# Fitting a nanobody to a Rhodococcus thioesterase

An arginine set between two prolines is the landmark of this site on a Rhodococcus thioesterase. Its long side chain ends in a positive charge, while the neighboring rings offer a stiff, nonpolar surface.

Target sequence: MFERWRAVYDPKPWREVRPPRPVTIDVSAAMAHHGGRAANDLPLRVRAEGLDLDVQVPGLLHAWARTSRGEWLASCTFTIPTGNKLGSLEVTHWCPAAAVTAADQA

Starting nanobody: QLQLVESGGGLVQAGGSLRLSCTASGSTYQMGWFRQGPGKEREFVASIYVSDGLTYYVDSVKGRFTISRDNAKNTLYLQMNSLKSEDTAVYYCAAYSGTRLFAEPHWGKGTRVTVSS

Folding the sequences together gives this model.
């Protein structure tokens, strides 16, 4: 995965997670997006068949990568449902660390 | 350190059932089952949080496998129903002792499951 990433010093700015770890993904935080129109301004079919970003879903964490601003990104695989739950989209995506959690806080 | 001891593997015909067990010697935060099929990398199967019992399953086992835990016995279970030949693997118990995403899990030695067609 990181074969072309030259890193001279430790700790490395990346880390593989093998095997992948189960995590919870906040989809709206994971997907870079701008706000949309209010729900009552959209056709029912768009709301039903479009991806529902306002969910938390299970996912698998594969790797970490650090940005030049010192933040961590997490490579995760997860499935985004449609609004009506009849469709879905599986993605592998580099998420902000804040979108990914290992545990509830209970 | 933390020790994990699995049991319950064996040979079963397709469509059959098995129940795996894993006993932990100490405190755990999250436990799970992973498996490694012939020529494959170890893959996630199911997990459970100790505090609230929240579960997560890989899609290929949903509706067929059930993860559960007996807190008094510190024992993790995997009930495997409607077994298929692709479920053939060595099954590993895993435990996370804390919330750090960077921490490696503790591993058991594994228990073999073979599903014959």
């Amino acid at each position: 995965m990181f074969e072309r990433w030259r890193a001279v010093y430790d700790p490395k700015p990346w880390r593989e997670v093998r095997p992948p770890r189960p995590v919870t993904i906040d989809v709206s935080a994971a997907m870079a997006h701008h706000g949309g129109r209010a729900a009552n301004d959209l056709p029912l079919r768009v709301r039903a068949e479009g991806l529902d970003l306002d969910v938390q879903v299970p996912g698998l964490l594969h790797a970490w990568a650090r940005t030049s601003r010192g933040e961590w990104l997490a490579s995760c695989t997860f499935t985004i449902p449609t609004g009506n739950k009849l469709g879905s989209l599986e993605v592998t995506h580099w998420c902000p660390a804040a979108a990914v959690t290992a545990a509830d806080q209970a | 350190q933390l020790q994990l001891v699995e049991s319950g593997g064996g040979l079963v015909q397709a469509g059959g059932s098995l129940r795996l067990s894993c006993t932990a010697s100490g405190s755990t935060y999250q436990m799970g089952w992973f498996r490694q099929g012939p020529g494959k990398e170890r893959e996630f199967v199911a997990s459970i949080y100790v505090s609230d019992g929240l579960t997560y399953y890989v899609d290929s086992v949903k509706g067929r496998f059930t993860i559960s835990r007996d807190n008094a016995k510190n024992t993790l279970y995997l009930q495997m129903n409607s077994l298929k030949s692709e479920d053939t693997a060595v099954y590993y118990c895993a435990a996370y002792s804390g919330t750090r995403l960077f921490a490696e899990p503790h591993w058991g030695k594994g228990t073999r499951v073979t599903v014959s067609s």

That arginine, target Arg21, initially meets binder Tyr96, Arg100 and Leu101. Numbering runs sequentially along each chain, without an antibody scheme, and all mutations are in the binder. Every structure and outcome here is computed; none comes from an experiment. Each design is built from and compared with the incumbent, the best so far.

Design 1. Q: What does p.Tyr49Ile + p.Tyr96Gln do? A: Predicted affinity falls sharply. Binder Tyr49 ordinarily lies against target Ala102 and Ala103, hydrogen bonding to the former's backbone, while binder Tyr96 rests on target Arg21. The variant has no reliable placement, so the cost of removing two broad rings can only be inferred.

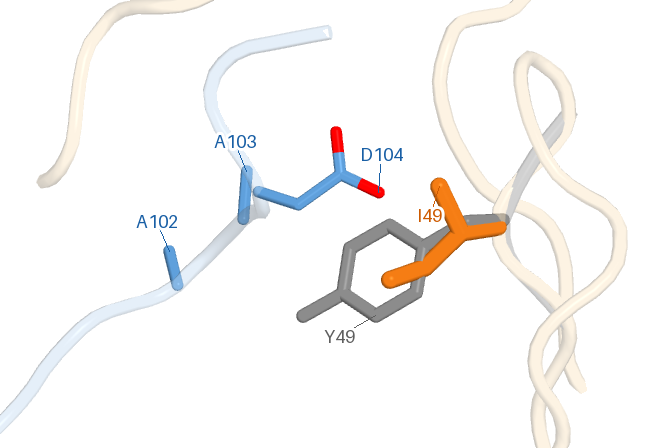
The p.Tyr49Ile change is overlaid on the earlier pose, with the old side chain gray, the new one orange, and target Ala102, Ala103 and Asp104 blue. Here and below, any dashes link polar atoms that lie close in one sampled model; the text follows the consensus of the predictions, so the two can differ.

Design 2. Q: How does p.Leu101Phe + p.Phe102Asp fare? A: It is predicted to destabilize the complex severely. Binder Leu101 nestles among target Arg21, Trp64 and residues 100 to 102, and binder Phe102 covers target Arg15 and Trp64. No dependable pose emerges. Extra bulk may crowd the first site, and a carboxylate may replace a ring poorly at the second.

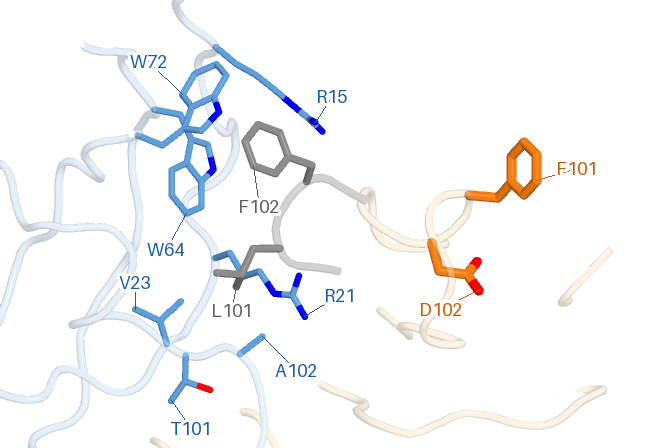
The p.Leu101Phe + p.Phe102Asp pair is overlaid on the earlier pose near target Arg15, Arg21 and Trp64.

Design 3. Q: What comes of p.Gln30Trp + p.Gly98Tyr? A: This is a much poorer predicted binder. Binder Gln30 and Gly98 only graze the target around Arg21. The variant cannot be placed with confidence; perhaps the large rings lack room, or the loop needs glycine's flexibility.

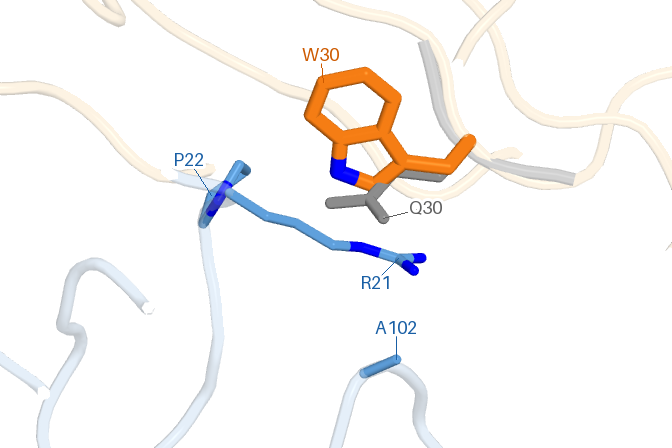
The p.Gln30Trp change is overlaid on the earlier pose beside target Arg21, Pro22 and Ala102.

Design 4. Q: What about p.Asp52Pro + p.Tyr96Ile? A: The pair is expected to hurt badly. It removes the like charge that binder Asp52 holds near target Asp104, but also the ring against target Arg21. Proline might distort its loop as well, though the pose is too uncertain to tell.

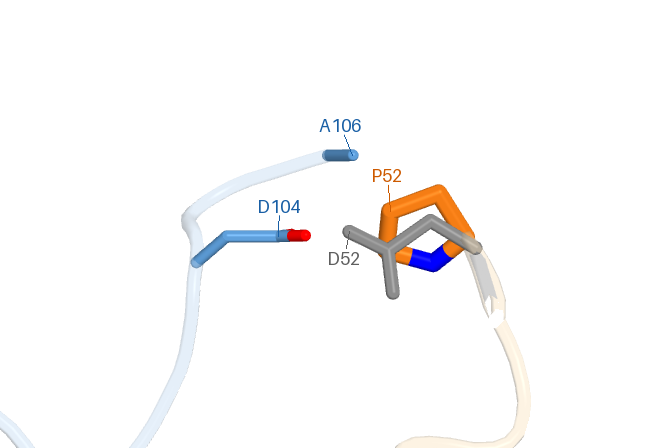
The p.Asp52Pro change is overlaid on the earlier pose near target Asp104 and Ala106.

Design 5. Q: What does p.Asp52Ser + p.Arg100Ser do? A: Predicted affinity rises sharply, and both mutations carry forward. Binder Ser52 makes side-chain and backbone hydrogen bonds to target Asp104 and touches target Ala106. Binder Ser100 keeps the backbone bond to target Arg21, and binder Tyr49 gains a hydrogen bond to target Thr24. Trading charge repulsion for hydrogen bonding is a plausible cause, though shedding the arginine may also contribute.

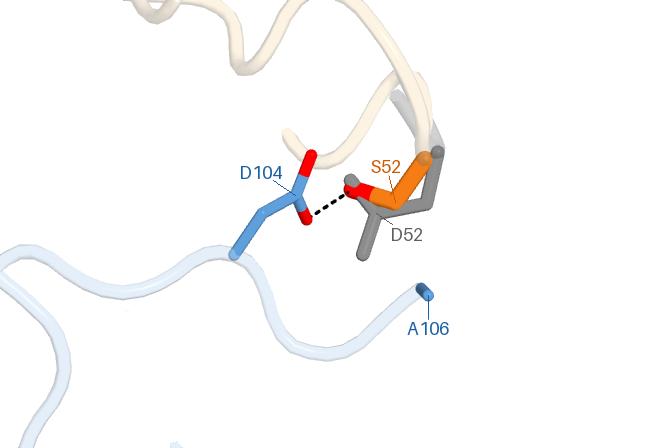
The p.Asp52Ser change appears with target Asp104 and Ala106, the old binder overlaid on the new pose.

Design 6. Q: How does p.Tyr49Ile + p.Phe102Asp compare? A: The modelled interface deteriorates greatly. Binder Ile49 touches only target Asp104, giving up the hydrogen bonds to target Thr24 and Ala102. Binder Asp102 forms a salt bridge with target Arg15 but leaves target Trp64. The new charge pair apparently cannot repay the combined losses.

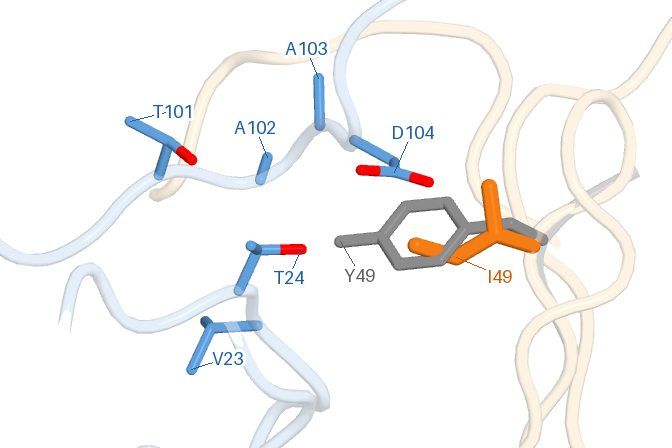
The p.Tyr49Ile change is shown with target Thr24, Ala102 and Asp104.

Design 7. Q: What comes of p.Gln30Leu + p.Tyr96Trp? A: This is a better predicted binder and becomes the incumbent. The partners stay the same: target Pro22 for binder Leu30, and target Arg21 and Pro22 for binder Trp96. Leucine may suit the nonpolar proline, and a wider ring may cover the arginine more fully. Nearby, binder Tyr49 adds a bond to the backbone of target Thr24, while binder Tyr29 shifts from target Asp104 to Ala102.

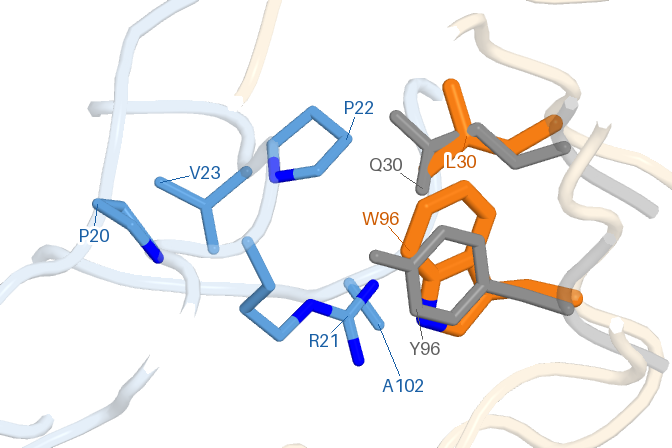
The p.Gln30Leu + p.Tyr96Trp pair appears beside target Arg21 and Pro22.

Design 8. Q: What happens with p.Tyr29His + p.Tyr49Leu? A: Predicted affinity falls steeply. Binder Tyr29 sits on target Ala102 and Ala103, whereas histidine hardly reaches the surface. Binder Leu49 retains only target Ala103 and makes none of tyrosine's hydrogen bonds. Binder Ser52 also loses its bonds to target Asp104, suggesting that these neighbors support one another.

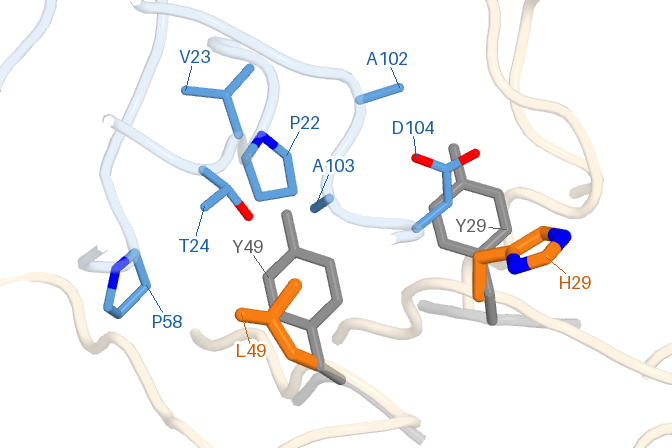
The p.Tyr29His + p.Tyr49Leu pair is shown with target Thr24, Ala103 and Asp104.

Design 9. Q: How does p.Tyr29Asn + p.Tyr49Thr fare? A: It is expected to hurt considerably. Binder Asn29 finds no lasting contact. Binder Thr49 hydrogen bonds to target Asp104 but abandons target Val23, Thr24 and Ala102. These small polar side chains probably lack tyrosine's reach.

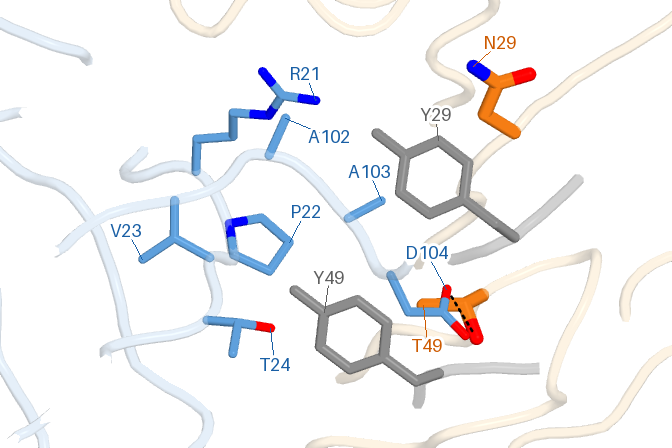
The p.Tyr29Asn + p.Tyr49Thr pair appears with target Thr24, Ala102 and Asp104.

Design 10. Q: What about p.Trp96Gln + p.Leu101Arg? A: The pair is predicted to destabilize the complex strongly. It strips the ring from target Arg21 and Pro22 and puts a positive charge where leucine meets target Arg21, Trp64 and Val100. Lost packing and repulsion are reasonable suspects, but there is no trustworthy pose to check.

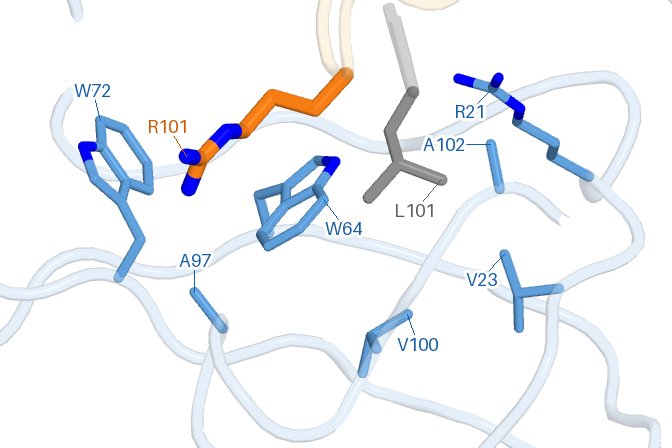
The p.Leu101Arg change is shown among target Arg21, Trp64 and Val100.

Design 11. Q: What does p.Tyr29Phe + p.Ser100Pro do? A: The modelled interface deteriorates markedly. Binder Phe29 preserves contact with target Ala102 and Ala103. Binder Pro100, lacking an amide hydrogen, loses serine's backbone bond to target Arg21, although binder Leu101 picks one up. Binder Ser52 loses its backbone bond to target Asp104. Loop strain is possible, but these contacts do not fully explain so large a drop.

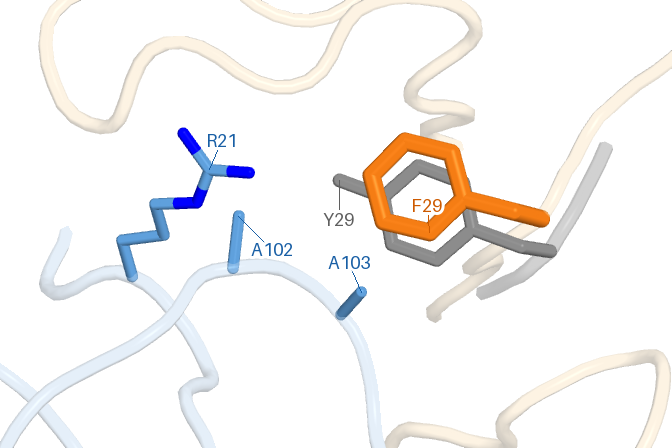
The p.Tyr29Phe change appears beside target Arg21, Ala102 and Ala103.

Design 12. Q: How does p.Tyr29Phe + p.Tyr49Leu compare? A: It is a far poorer predicted binder. Binder Phe29 again holds both target alanines, but binder Leu49 keeps only target Ala103, and binder Ser52 loses its bonds to target Asp104. The echo of design 8 points toward position 49, without isolating it.

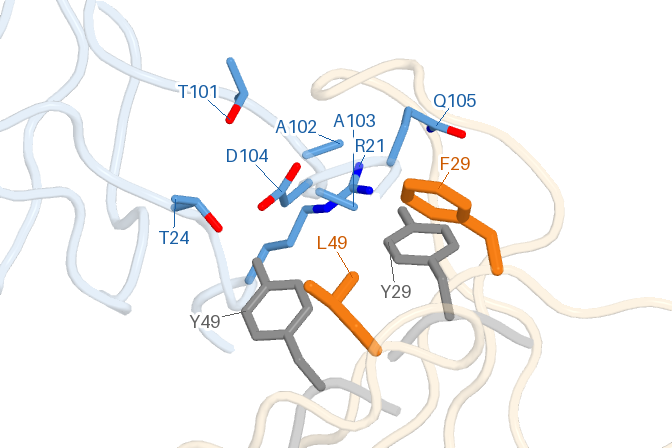
The p.Tyr29Phe + p.Tyr49Leu pair is shown with target Thr24, Ala102 and Ala103.

Design 13. Q: What happens with p.Ser47Met + p.Ser52Asp? A: Predicted affinity falls a long way. Binder Ser47 lies against target Pro22, where methionine may be too large, and aspartate returns a negative charge to the position that bonds with target Asp104. With the placement unresolved, either could be responsible.

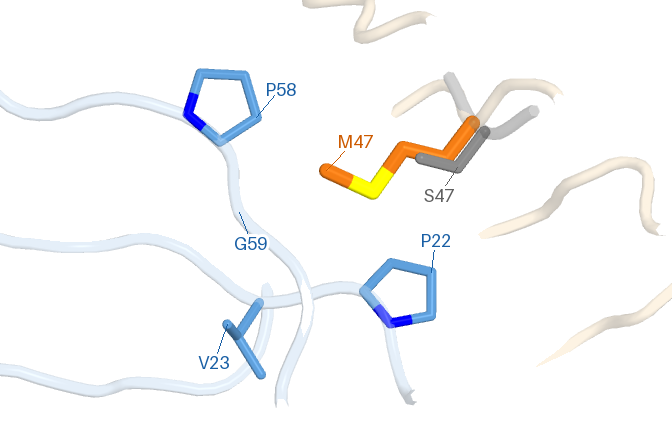
The p.Ser47Met change appears near target Pro22, Val23, Pro58 and Gly59.

Design 14. Q: What comes of p.Trp96Asp + p.Phe102Met? A: These mutations are expected to hurt greatly. One removes the ring on target Arg21 and Pro22, the other the ring on target Arg15 and Trp64. No convincing pose remains, suggesting that an acid and a flexible chain cannot together replace those flat surfaces.

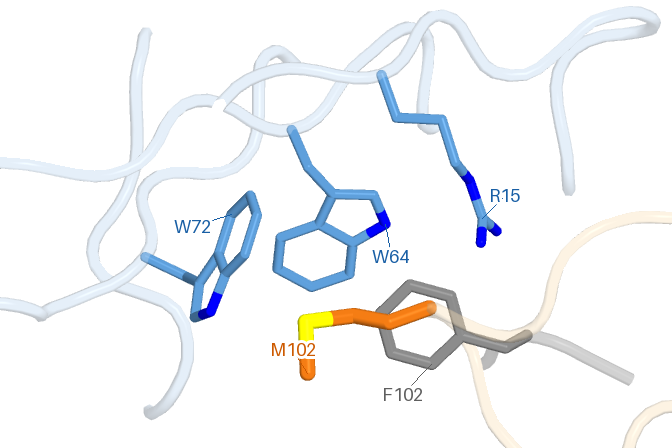
The p.Phe102Met change is shown with target Arg15, Trp64 and Trp72.

Design 15. Q: How does p.Tyr29Ile + p.Trp96Glu fare? A: It is predicted to destabilize the complex substantially. Glutamate could in principle pair with target Arg21, yet the model settles on no reliable arrangement. Losing aromatic cover there and over target Ala102 and Ala103 may outweigh any attraction.

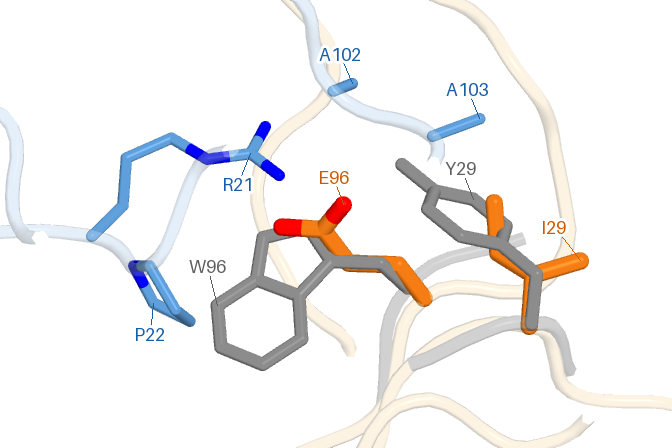
The p.Tyr29Ile + p.Trp96Glu pair is overlaid on the earlier pose near target Arg21, Pro22, Ala102 and Ala103.

Design 16. Q: What about p.Tyr49Thr + p.Tyr56Ile? A: The modelled interface deteriorates badly. Binder Thr49 touches target Ala103 and Asp104 but lacks tyrosine's hydrogen bonds. Binder Tyr56 spans target Pro58, Gly59 and Leu60, whereas isoleucine reaches only the proline. Contacts gained elsewhere do not appear to compensate.

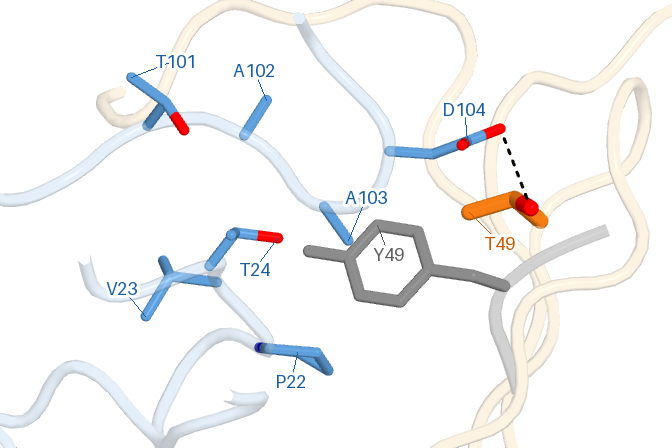
The p.Tyr49Thr change appears with target Thr24, Ala103 and Asp104.

Design 17. Q: What does p.Tyr49Phe + p.Phe102Pro do? A: Predicted affinity falls heavily. Binder Phe49 still lies on target Val23 and Asp104, but the hydroxyl is gone, as are the bonds to target Thr24 and Ala102. Binder Pro102 keeps target Trp64 while losing target Arg15, and binder Ser100 loses its backbone bond to target Arg21. Both mutations may contribute.

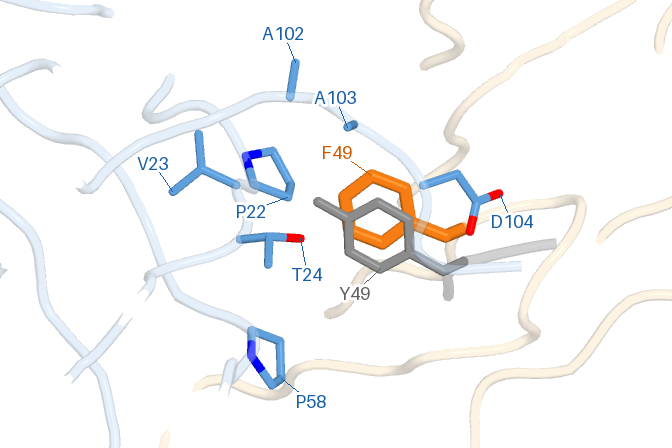
The p.Tyr49Phe change is shown with target Val23, Thr24, Ala102 and Asp104.

The best overall is design 7, a far better predicted binder than the start, with a confidently modelled interface. It carries p.Gln30Leu + p.Asp52Ser + p.Tyr96Trp + p.Arg100Ser.

Final nanobody: QLQLVESGGGLVQAGGSLRLSCTASGSTYLMGWFRQGPGKEREFVASIYVSSGLTYYVDSVKGRFTISRDNAKNTLYLQMNSLKSEDTAVYYCAAWSGTSLFAEPHWGKGTRVTVSS

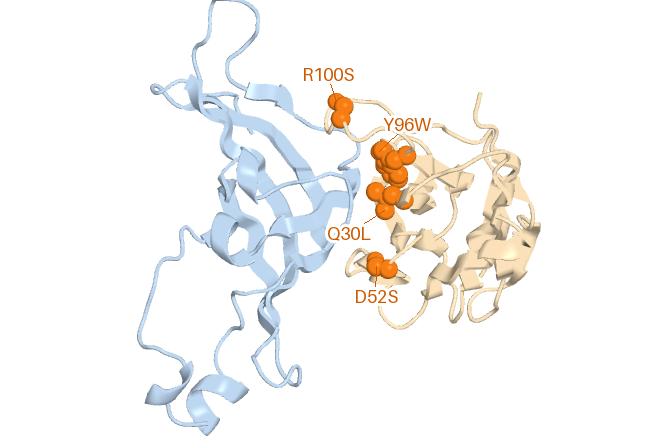
The final complex shows the target in pale blue and the binder in pale orange, with side chains that differ from the start as orange spheres.

Because the mutations come in pairs, what this target wants at each position is an inference. Around target Arg21 and Pro22, the predictions favor a broad aromatic at binder position 96, best as tryptophan alongside Leu30, and a residue at 100, such as serine, that preserves the backbone hydrogen bond. Over target Trp64, they favor binder Leu101 and Phe102, the latter also reaching target Arg15.

Near the target's C terminus, the predictions favor tyrosine at binder position 49, offering both a ring and a hydroxyl, and a small neutral hydrogen bonder at 52, facing target Asp104. Binder Tyr29 and Tyr56 extend the aromatic cover, while binder Glu41 and Lys62 form salt bridges with target Arg18 and Glu90 whose value is untested.

The predictions disfavor an acid facing target Asp104, proline at binder positions 100 or 102, and extra bulk at 47, 98 or 101. They also weigh against trading an aromatic ring for a charge, even beside a target arginine.